Reworking an antibody Fv against a Raf kinase inhibitor-like protein

The target is a YbhB/YbcL family Raf kinase inhibitor-like protein from Galactobacillus timonensis, possibly a single domain of it.

Target sequence: MKITSDDLKNGVWDDSISHLTCGKNESPQLSIEPVNGAVSYAVYMLDPDGHDWEHWASIGSETEIVHGDNPGSYVGPYPPSGTHRYIIYVFALKKEIYDLPGSFDAPGNRIEEIRSALGPLTLDEGSLTGTFTRRKGVI

Starting binder, an antibody Fv with a heavy chain (H:) and a light chain (L:), each numbered sequentially from its first residue: VH: EVKLEESGGGLVQPGGSMKLSCVASGFTFRKYGMNWVRQSPEKGLEWVAEIFQRWNRQGTHYAESVKGRFTISRDDSKSSVYLQMNNLRPEDTGIYYCTRNDNGDFAYWGQGTLVTVSA VL: DIVLTQSPASLAVSLGQRATISCRASESITSGYPIYMNWFQQKPGQPPKLLIYSTFRLASGVPARFSGSGSGTDFSLNIHPMEEDDIAMYFCQQKSNGLRTFGGGTKLEIK

Every structure and every binding effect described here comes from computation; none has been measured.

The first round changes one residue in CDR-H3. Against the target, the H:Asn101 to Thr form is predicted to perform better than the starting sequence. The side chain itself offers little explanation, since both Asn101 and its replacement only graze the target's Gly72. The one gain recorded is at a neighboring loop, where H:Arg57 in CDR-H2 now forms a salt bridge with the target's Asp99. That added charge pairing may contribute, but the link to position 101 is uncertain. The mutation is kept, and the mutated binder becomes the parent sequence for the next round.

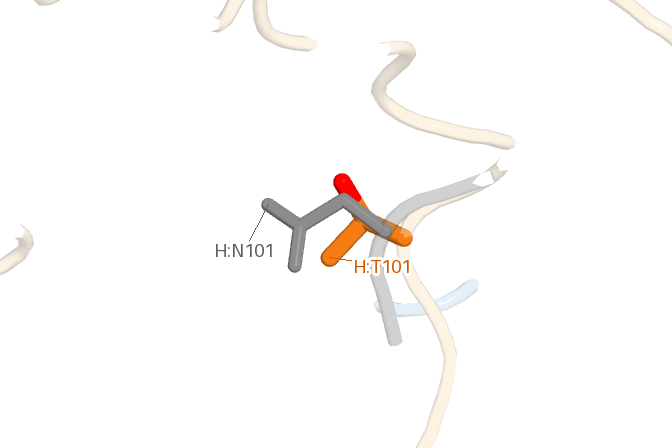
H:Asn101 to Thr, with the old side chain in gray and the new one in orange; target residues would be blue, but none is close enough to be drawn. Here and below, any dashes link polar atoms that lie close in one sampled model; a bond that most other predictions lack is treated as absent in the text.

The next round stays in CDR-H3. Binding-wise, the H:Asn103 to Pro variant is predicted to be severely impaired relative to the parent sequence. In the parent, Asn103 hydrogen-bonds to the target's Asn25, to both its side chain and its backbone, and also rests against it. The proline cannot be placed with any confidence in the model. A likely reason for the drop is that proline's side chain has no polar group with which to replace those hydrogen bonds. The parent keeps Asn103.

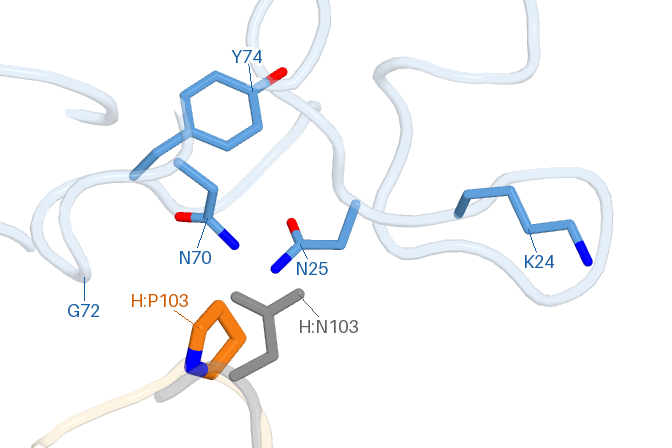
H:Asn103 to Pro, laid onto the parent's pose, with the target's Lys24, Asn25, Asn70, Gly72 and Tyr74.

Attention moves to CDR-H1. If H:Lys31 to Ile is applied to the binder, predicted binding will go down by a large margin. Lys31 sits between two acidic residues of the target, Glu62 and Asp69, with a salt bridge to each, and it lies against Asp69 as well. No dependable position is found for the isoleucine. The inference is simple: an uncharged, greasy side chain cannot answer two negative charges. Lys31 stays in the parent sequence.

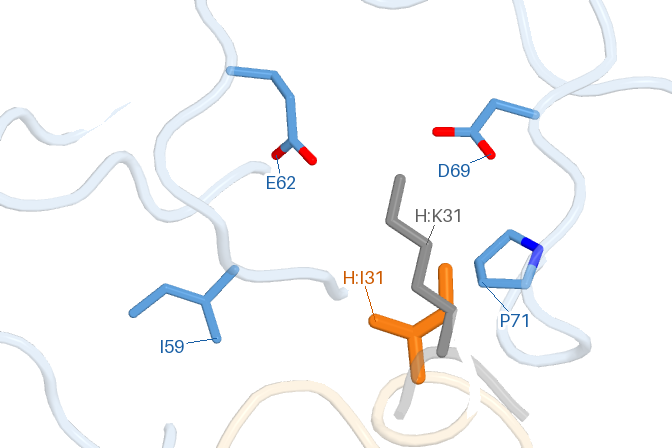
H:Lys31 to Ile, laid onto the parent's pose, with the target's Ile59, Glu62, Asp69 and Pro71.

The light chain comes next, at CDR-L2. Against the target, the L:Ser54 to Lys form is predicted to perform far worse than the parent sequence. Ser54 makes only slight contact with the target's His19, so little is visibly lost, and the lysine has no trustworthy placement. The contacts do not explain the size of this effect. The serine is retained.

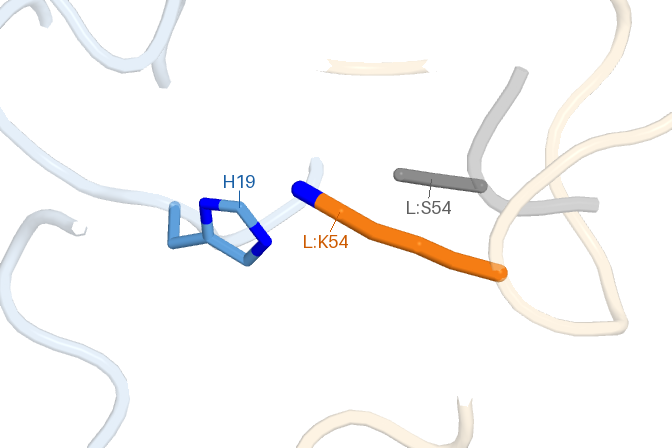
L:Ser54 to Lys, near the target's His19.

The following round returns to CDR-H2. Binding-wise, the H:Asn56 to Arg variant is predicted to be improved over the parent sequence. Asn56 does no more than brush the target's Phe104. The arginine forms a salt bridge with Glu54, hydrogen-bonds to the backbone of Ala57, and packs against both Ala57 and Phe104. There is a price, as H:Trp55 gives up its hydrogen bond to the backbone of Ala57 and H:Asn103 gives up the one to the backbone of Asn25. The new charge pairing with Glu54 probably outweighs these losses. Arg56 joins Thr101 in the parent sequence.

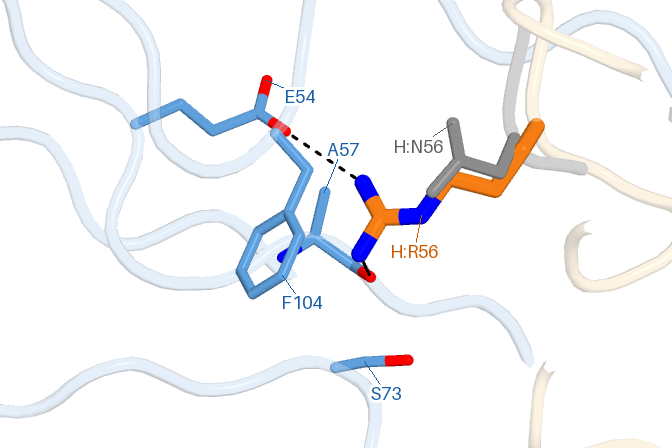
H:Asn56 to Arg, with the target's Glu54, Ala57, Ser73 and Phe104.

Two mutations now arrive together, one in CDR-H1 and one in CDR-L1. If H:Tyr32 to Thr and L:Tyr36 to Phe are applied to the binder, predicted binding will go down sharply. Tyr32 packs on the target's Pro71 and Gly72, whereas the threonine has no lasting contact. L:Tyr36 hydrogen-bonds to Asp105 and packs on it, whereas the phenylalanine, which lacks the hydroxyl, lies on His19 instead. The whole pose also shifts, and L:Pro34 loses its packing on His19 and Val75. Losing an aromatic ring on one chain and a polar group on the other could both matter, but this round cannot divide the blame. Neither mutation is carried forward.

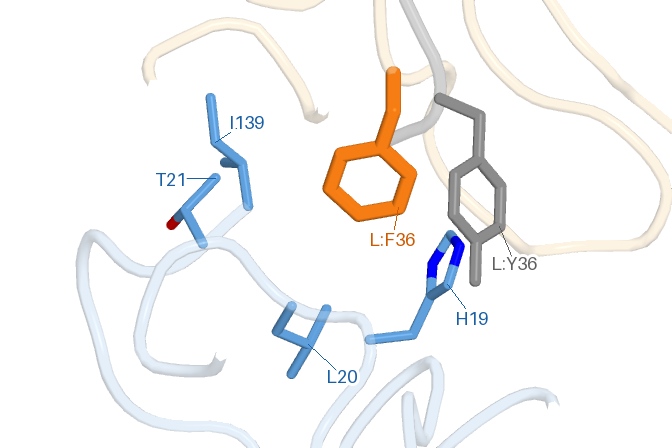
L:Tyr36 to Phe, with the parent binder laid onto the new pose, near the target's His19, Leu20, Thr21 and Ile139.

The next mutation is also in CDR-L1. Against the target, the L:Pro34 to Lys form is predicted to perform far worse than the parent sequence. Pro34 packs on the target's His19 and Val75; the lysine packs on Tyr78 instead. Contacts also disappear at a distance: H:Arg56 loses its salt bridge with Glu54 and its hydrogen bond to the backbone of Ala57, and L:Tyr36 loses its hydrogen bond to Asp105. A long, charged side chain seems a poor substitute for a compact, nonpolar one here. The parent keeps Pro34.

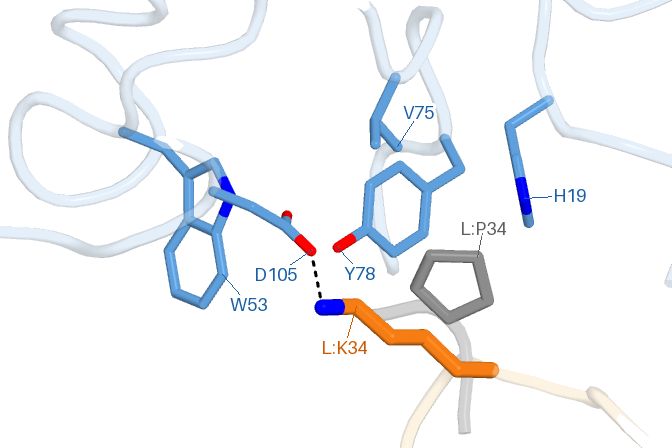
L:Pro34 to Lys, with the target's His19, Trp53, Val75, Tyr78 and Asp105.

The arginine adopted earlier is now put to the test. Binding-wise, the H:Arg56 to Val variant is predicted to be impaired relative to the parent sequence. Valine still packs on the target's Ala57, and its backbone pairs with that of Leu100, but the salt bridge with Glu54 and the packing on Phe104 are gone. H:Arg57 partly compensates by forming its own salt bridge with Glu54, while H:Arg54 loses its packing on Tyr98. The likely weakness is that valine carries no charge to offer Glu54. Arg56 stays.

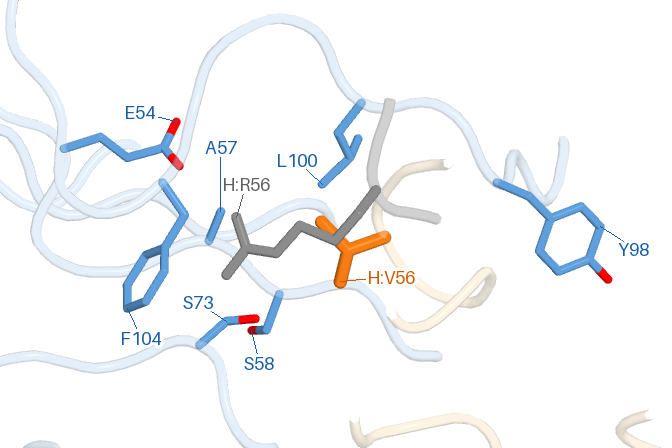
H:Arg56 to Val, with the target's Glu54, Ala57, Ser58, Ser73, Tyr98, Leu100 and Phe104.

Tyr32 is examined again, this time alone. If H:Tyr32 to Phe is applied to the binder, predicted binding will stay about flat. The two side chains differ by a single hydroxyl, and both pack on the target's Pro71 and Gly72. This suggests that the aromatic ring does the work at this position and the hydroxyl adds little. With no clear gain, the parent sequence keeps its tyrosine.

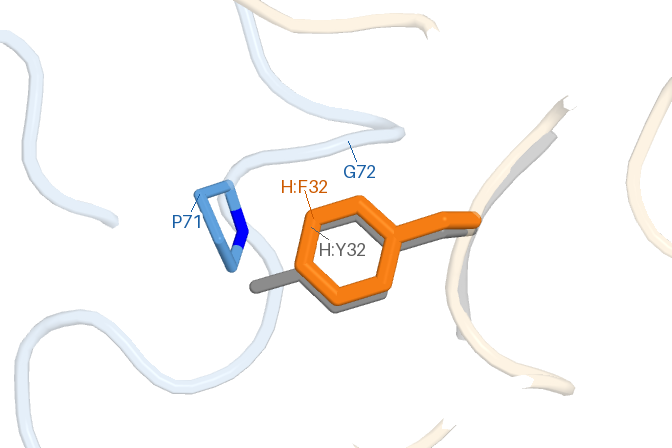
H:Tyr32 to Phe, with the target's Pro71 and Gly72.

Two adjacent CDR-H2 residues change in the next round. Against the target, the form with H:Arg54 to Lys and H:Trp55 to Gly is predicted to perform worse than the parent sequence. Lys54 keeps the packing on Tyr98 and adds a salt bridge with Glu96. Trp55 packs on Ser58, Ile59 and Leu100; glycine, with no side chain, keeps only backbone hydrogen bonds, to Leu100 and Tyr98. The lost aromatic surface is a plausible cause, though the two mutations are not separated here. Both are dropped.

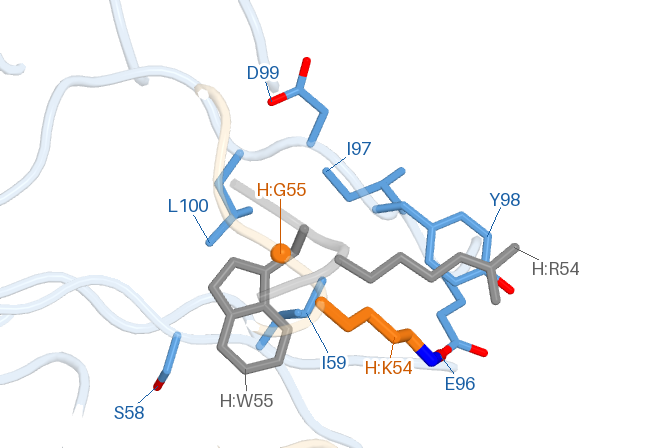
H:Arg54 to Lys and H:Trp55 to Gly, with the target's Ser58, Ile59, Glu96, Ile97, Tyr98, Asp99 and Leu100.

CDR-H1 is revisited at its lysine. Binding-wise, the H:Lys31 to Pro variant is predicted to be severely impaired relative to the parent sequence. Lys31 forms a salt bridge with the target's Asp69 and packs on it, while the proline has no reliable placement. As with isoleucine, the missing positive charge is the probable cause. Lys31 remains.

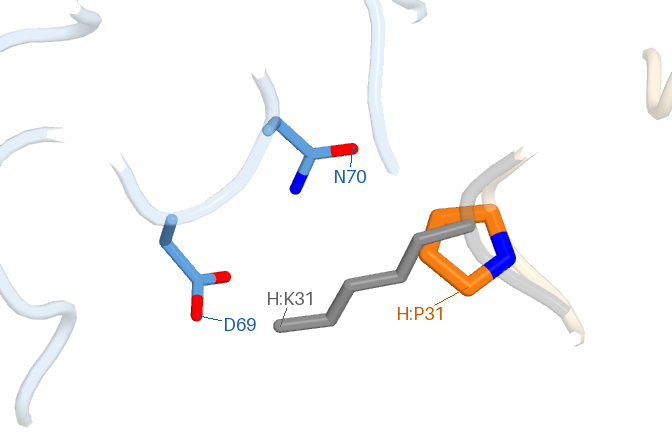
H:Lys31 to Pro, laid onto the parent's pose, with the target's Asp69 and Asn70.

Another pair follows, in CDR-H1 and CDR-H2. If H:Gly33 to Leu and H:Phe52 to Gln are applied to the binder, predicted binding will go up. Neither original residue has a lasting contact with the target. Leu33 only skims Gly72 and Ser73, and Gln52 touches nothing consistently. The changes appear nearby: H:Arg54 gains a salt bridge with Glu96, and H:Arg57 gains a backbone pairing with Tyr98, while H:Arg56 exchanges its hydrogen bond to the backbone of Ala57 for one to that of Leu100. The benefit may therefore be indirect, and it cannot be assigned to either mutation. Both enter the parent sequence.

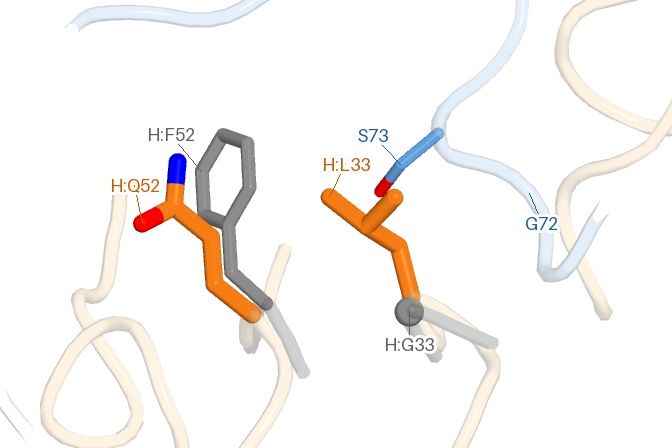
H:Gly33 to Leu and H:Phe52 to Gln, with the target's Gly72 and Ser73.

Two familiar positions now change at once. Against the target, the form with H:Lys31 to Gly and H:Trp55 to Arg is predicted to perform far worse than the parent sequence. Gly31 loses the salt bridge with Asp69 and the packing on Pro71, keeping only a hydrogen bond from its own backbone to Ser73. Arg55 finds new partners, including a salt bridge with Glu54 and hydrogen bonds to the backbone of Pro101 and Gly102. However, the pose shifts, and the salt bridges of H:Arg54 with Glu96 and H:Arg56 with Glu54 are lost. The new contacts evidently do not make up for the losses in the model, but the share of each mutation is unknown. The parent is unchanged.

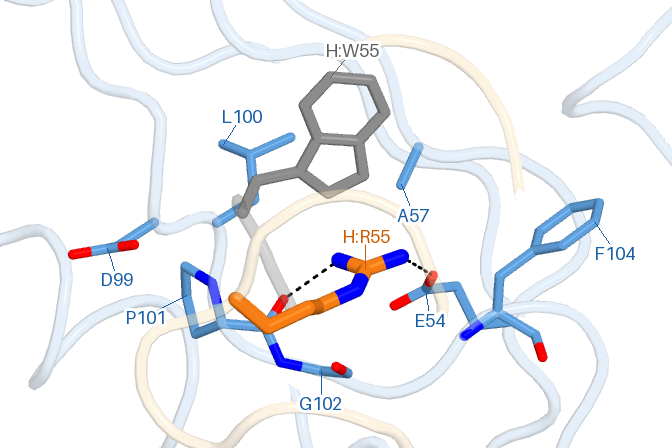
H:Trp55 to Arg, with the parent binder laid onto the new pose, near the target's Glu54, Ala57, Asp99, Leu100, Pro101, Gly102 and Phe104.

The next round isolates a mutation seen earlier in a pair. Binding-wise, the H:Trp55 to Gly variant is predicted to be impaired relative to the parent sequence. The backbone hydrogen bond with the target's Leu100 survives, but the packing on Ser58, Ile59 and Leu100 does not. New contacts, such as H:Leu33 on Ser73 and H:Gln53 to the backbone of Ala57, do not rescue it. The bulk of the tryptophan ring is probably what is missed. Trp55 is kept.

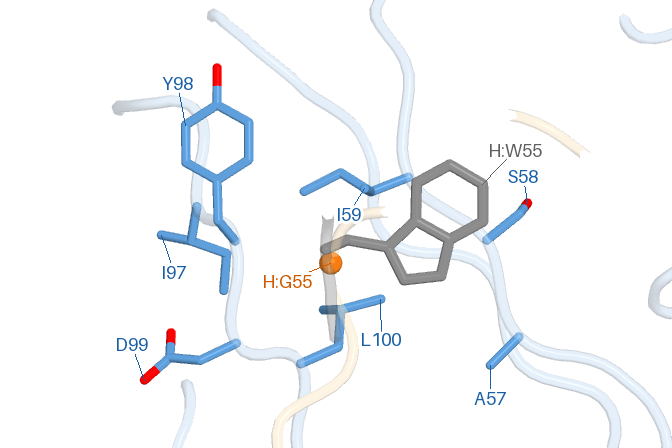
H:Trp55 to Gly, with the target's Ala57, Ser58, Ile59, Ile97, Tyr98, Asp99 and Leu100.

One more pair spans both chains. If H:Tyr32 to Asn and L:Ser54 to His are applied to the binder, predicted binding will go down. Asn32 only grazes the target's Pro71, where tyrosine packs on both Pro71 and Gly72. His54 keeps the serine's hydrogen bond to His19 and adds packing on it. Elsewhere, H:Arg54 loses its salt bridge with Glu96. The loss of the aromatic ring at position 32 is a reasonable suspect, but the pairing leaves the question open. Neither mutation is adopted.

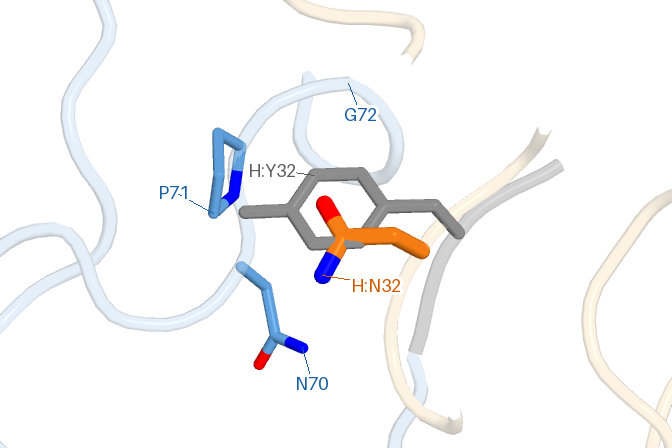
H:Tyr32 to Asn, with the target's Asn70, Pro71 and Gly72.

The best design overall is therefore the parent sequence that stands after these rounds. It carries H:Gly33 to Leu, H:Phe52 to Gln, H:Asn56 to Arg and H:Asn101 to Thr, and is predicted to bind far better than the starting sequence, through an interface modelled with moderate confidence.

Final binder: VH: EVKLEESGGGLVQPGGSMKLSCVASGFTFRKYLMNWVRQSPEKGLEWVAEIQQRWRRQGTHYAESVKGRFTISRDDSKSSVYLQMNNLRPEDTGIYYCTRTDNGDFAYWGQGTLVTVSA VL: DIVLTQSPASLAVSLGQRATISCRASESITSGYPIYMNWFQQKPGQPPKLLIYSTFRLASGVPARFSGSGSGTDFSLNIHPMEEDDIAMYFCQQKSNGLRTFGGGTKLEIK

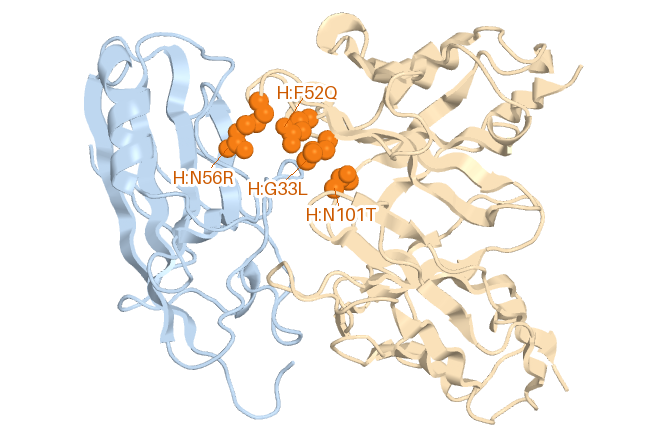
The whole final complex, with the target in pale blue, the binder in pale orange, and the side chains that differ from the start shown as orange spheres.

Taken together, the predictions favor a binder that meets this target's acidic residues with positive charge and its nonpolar patches with rings or compact side chains. At H:31 they favor lysine, facing Asp69 and at times Glu62: isoleucine and proline both fare far worse, as does glycine in a pair. At H:56 they favor arginine, which reaches Glu54, over asparagine or valine. H:55 calls for a large aromatic side chain, since glycine alone is worse, and arginine fails in a pair. H:32 appears to need an aromatic ring on Pro71 and Gly72, with tyrosine and phenylalanine about equal; threonine and asparagine look poor, but only in pairs. H:103 favors asparagine, which can hydrogen-bond to Asn25, over proline. On the light chain, the predictions favor a compact proline at L:34 and advise against lysine there and at L:54. Tyrosine at L:36, with its hydrogen bond to Asp105, is worth keeping, although its replacement is tested only alongside another mutation. Finally, the gains linked to H:33, H:52 and H:101 are a reminder that residues with little contact of their own can still matter, for reasons the contacts do not settle.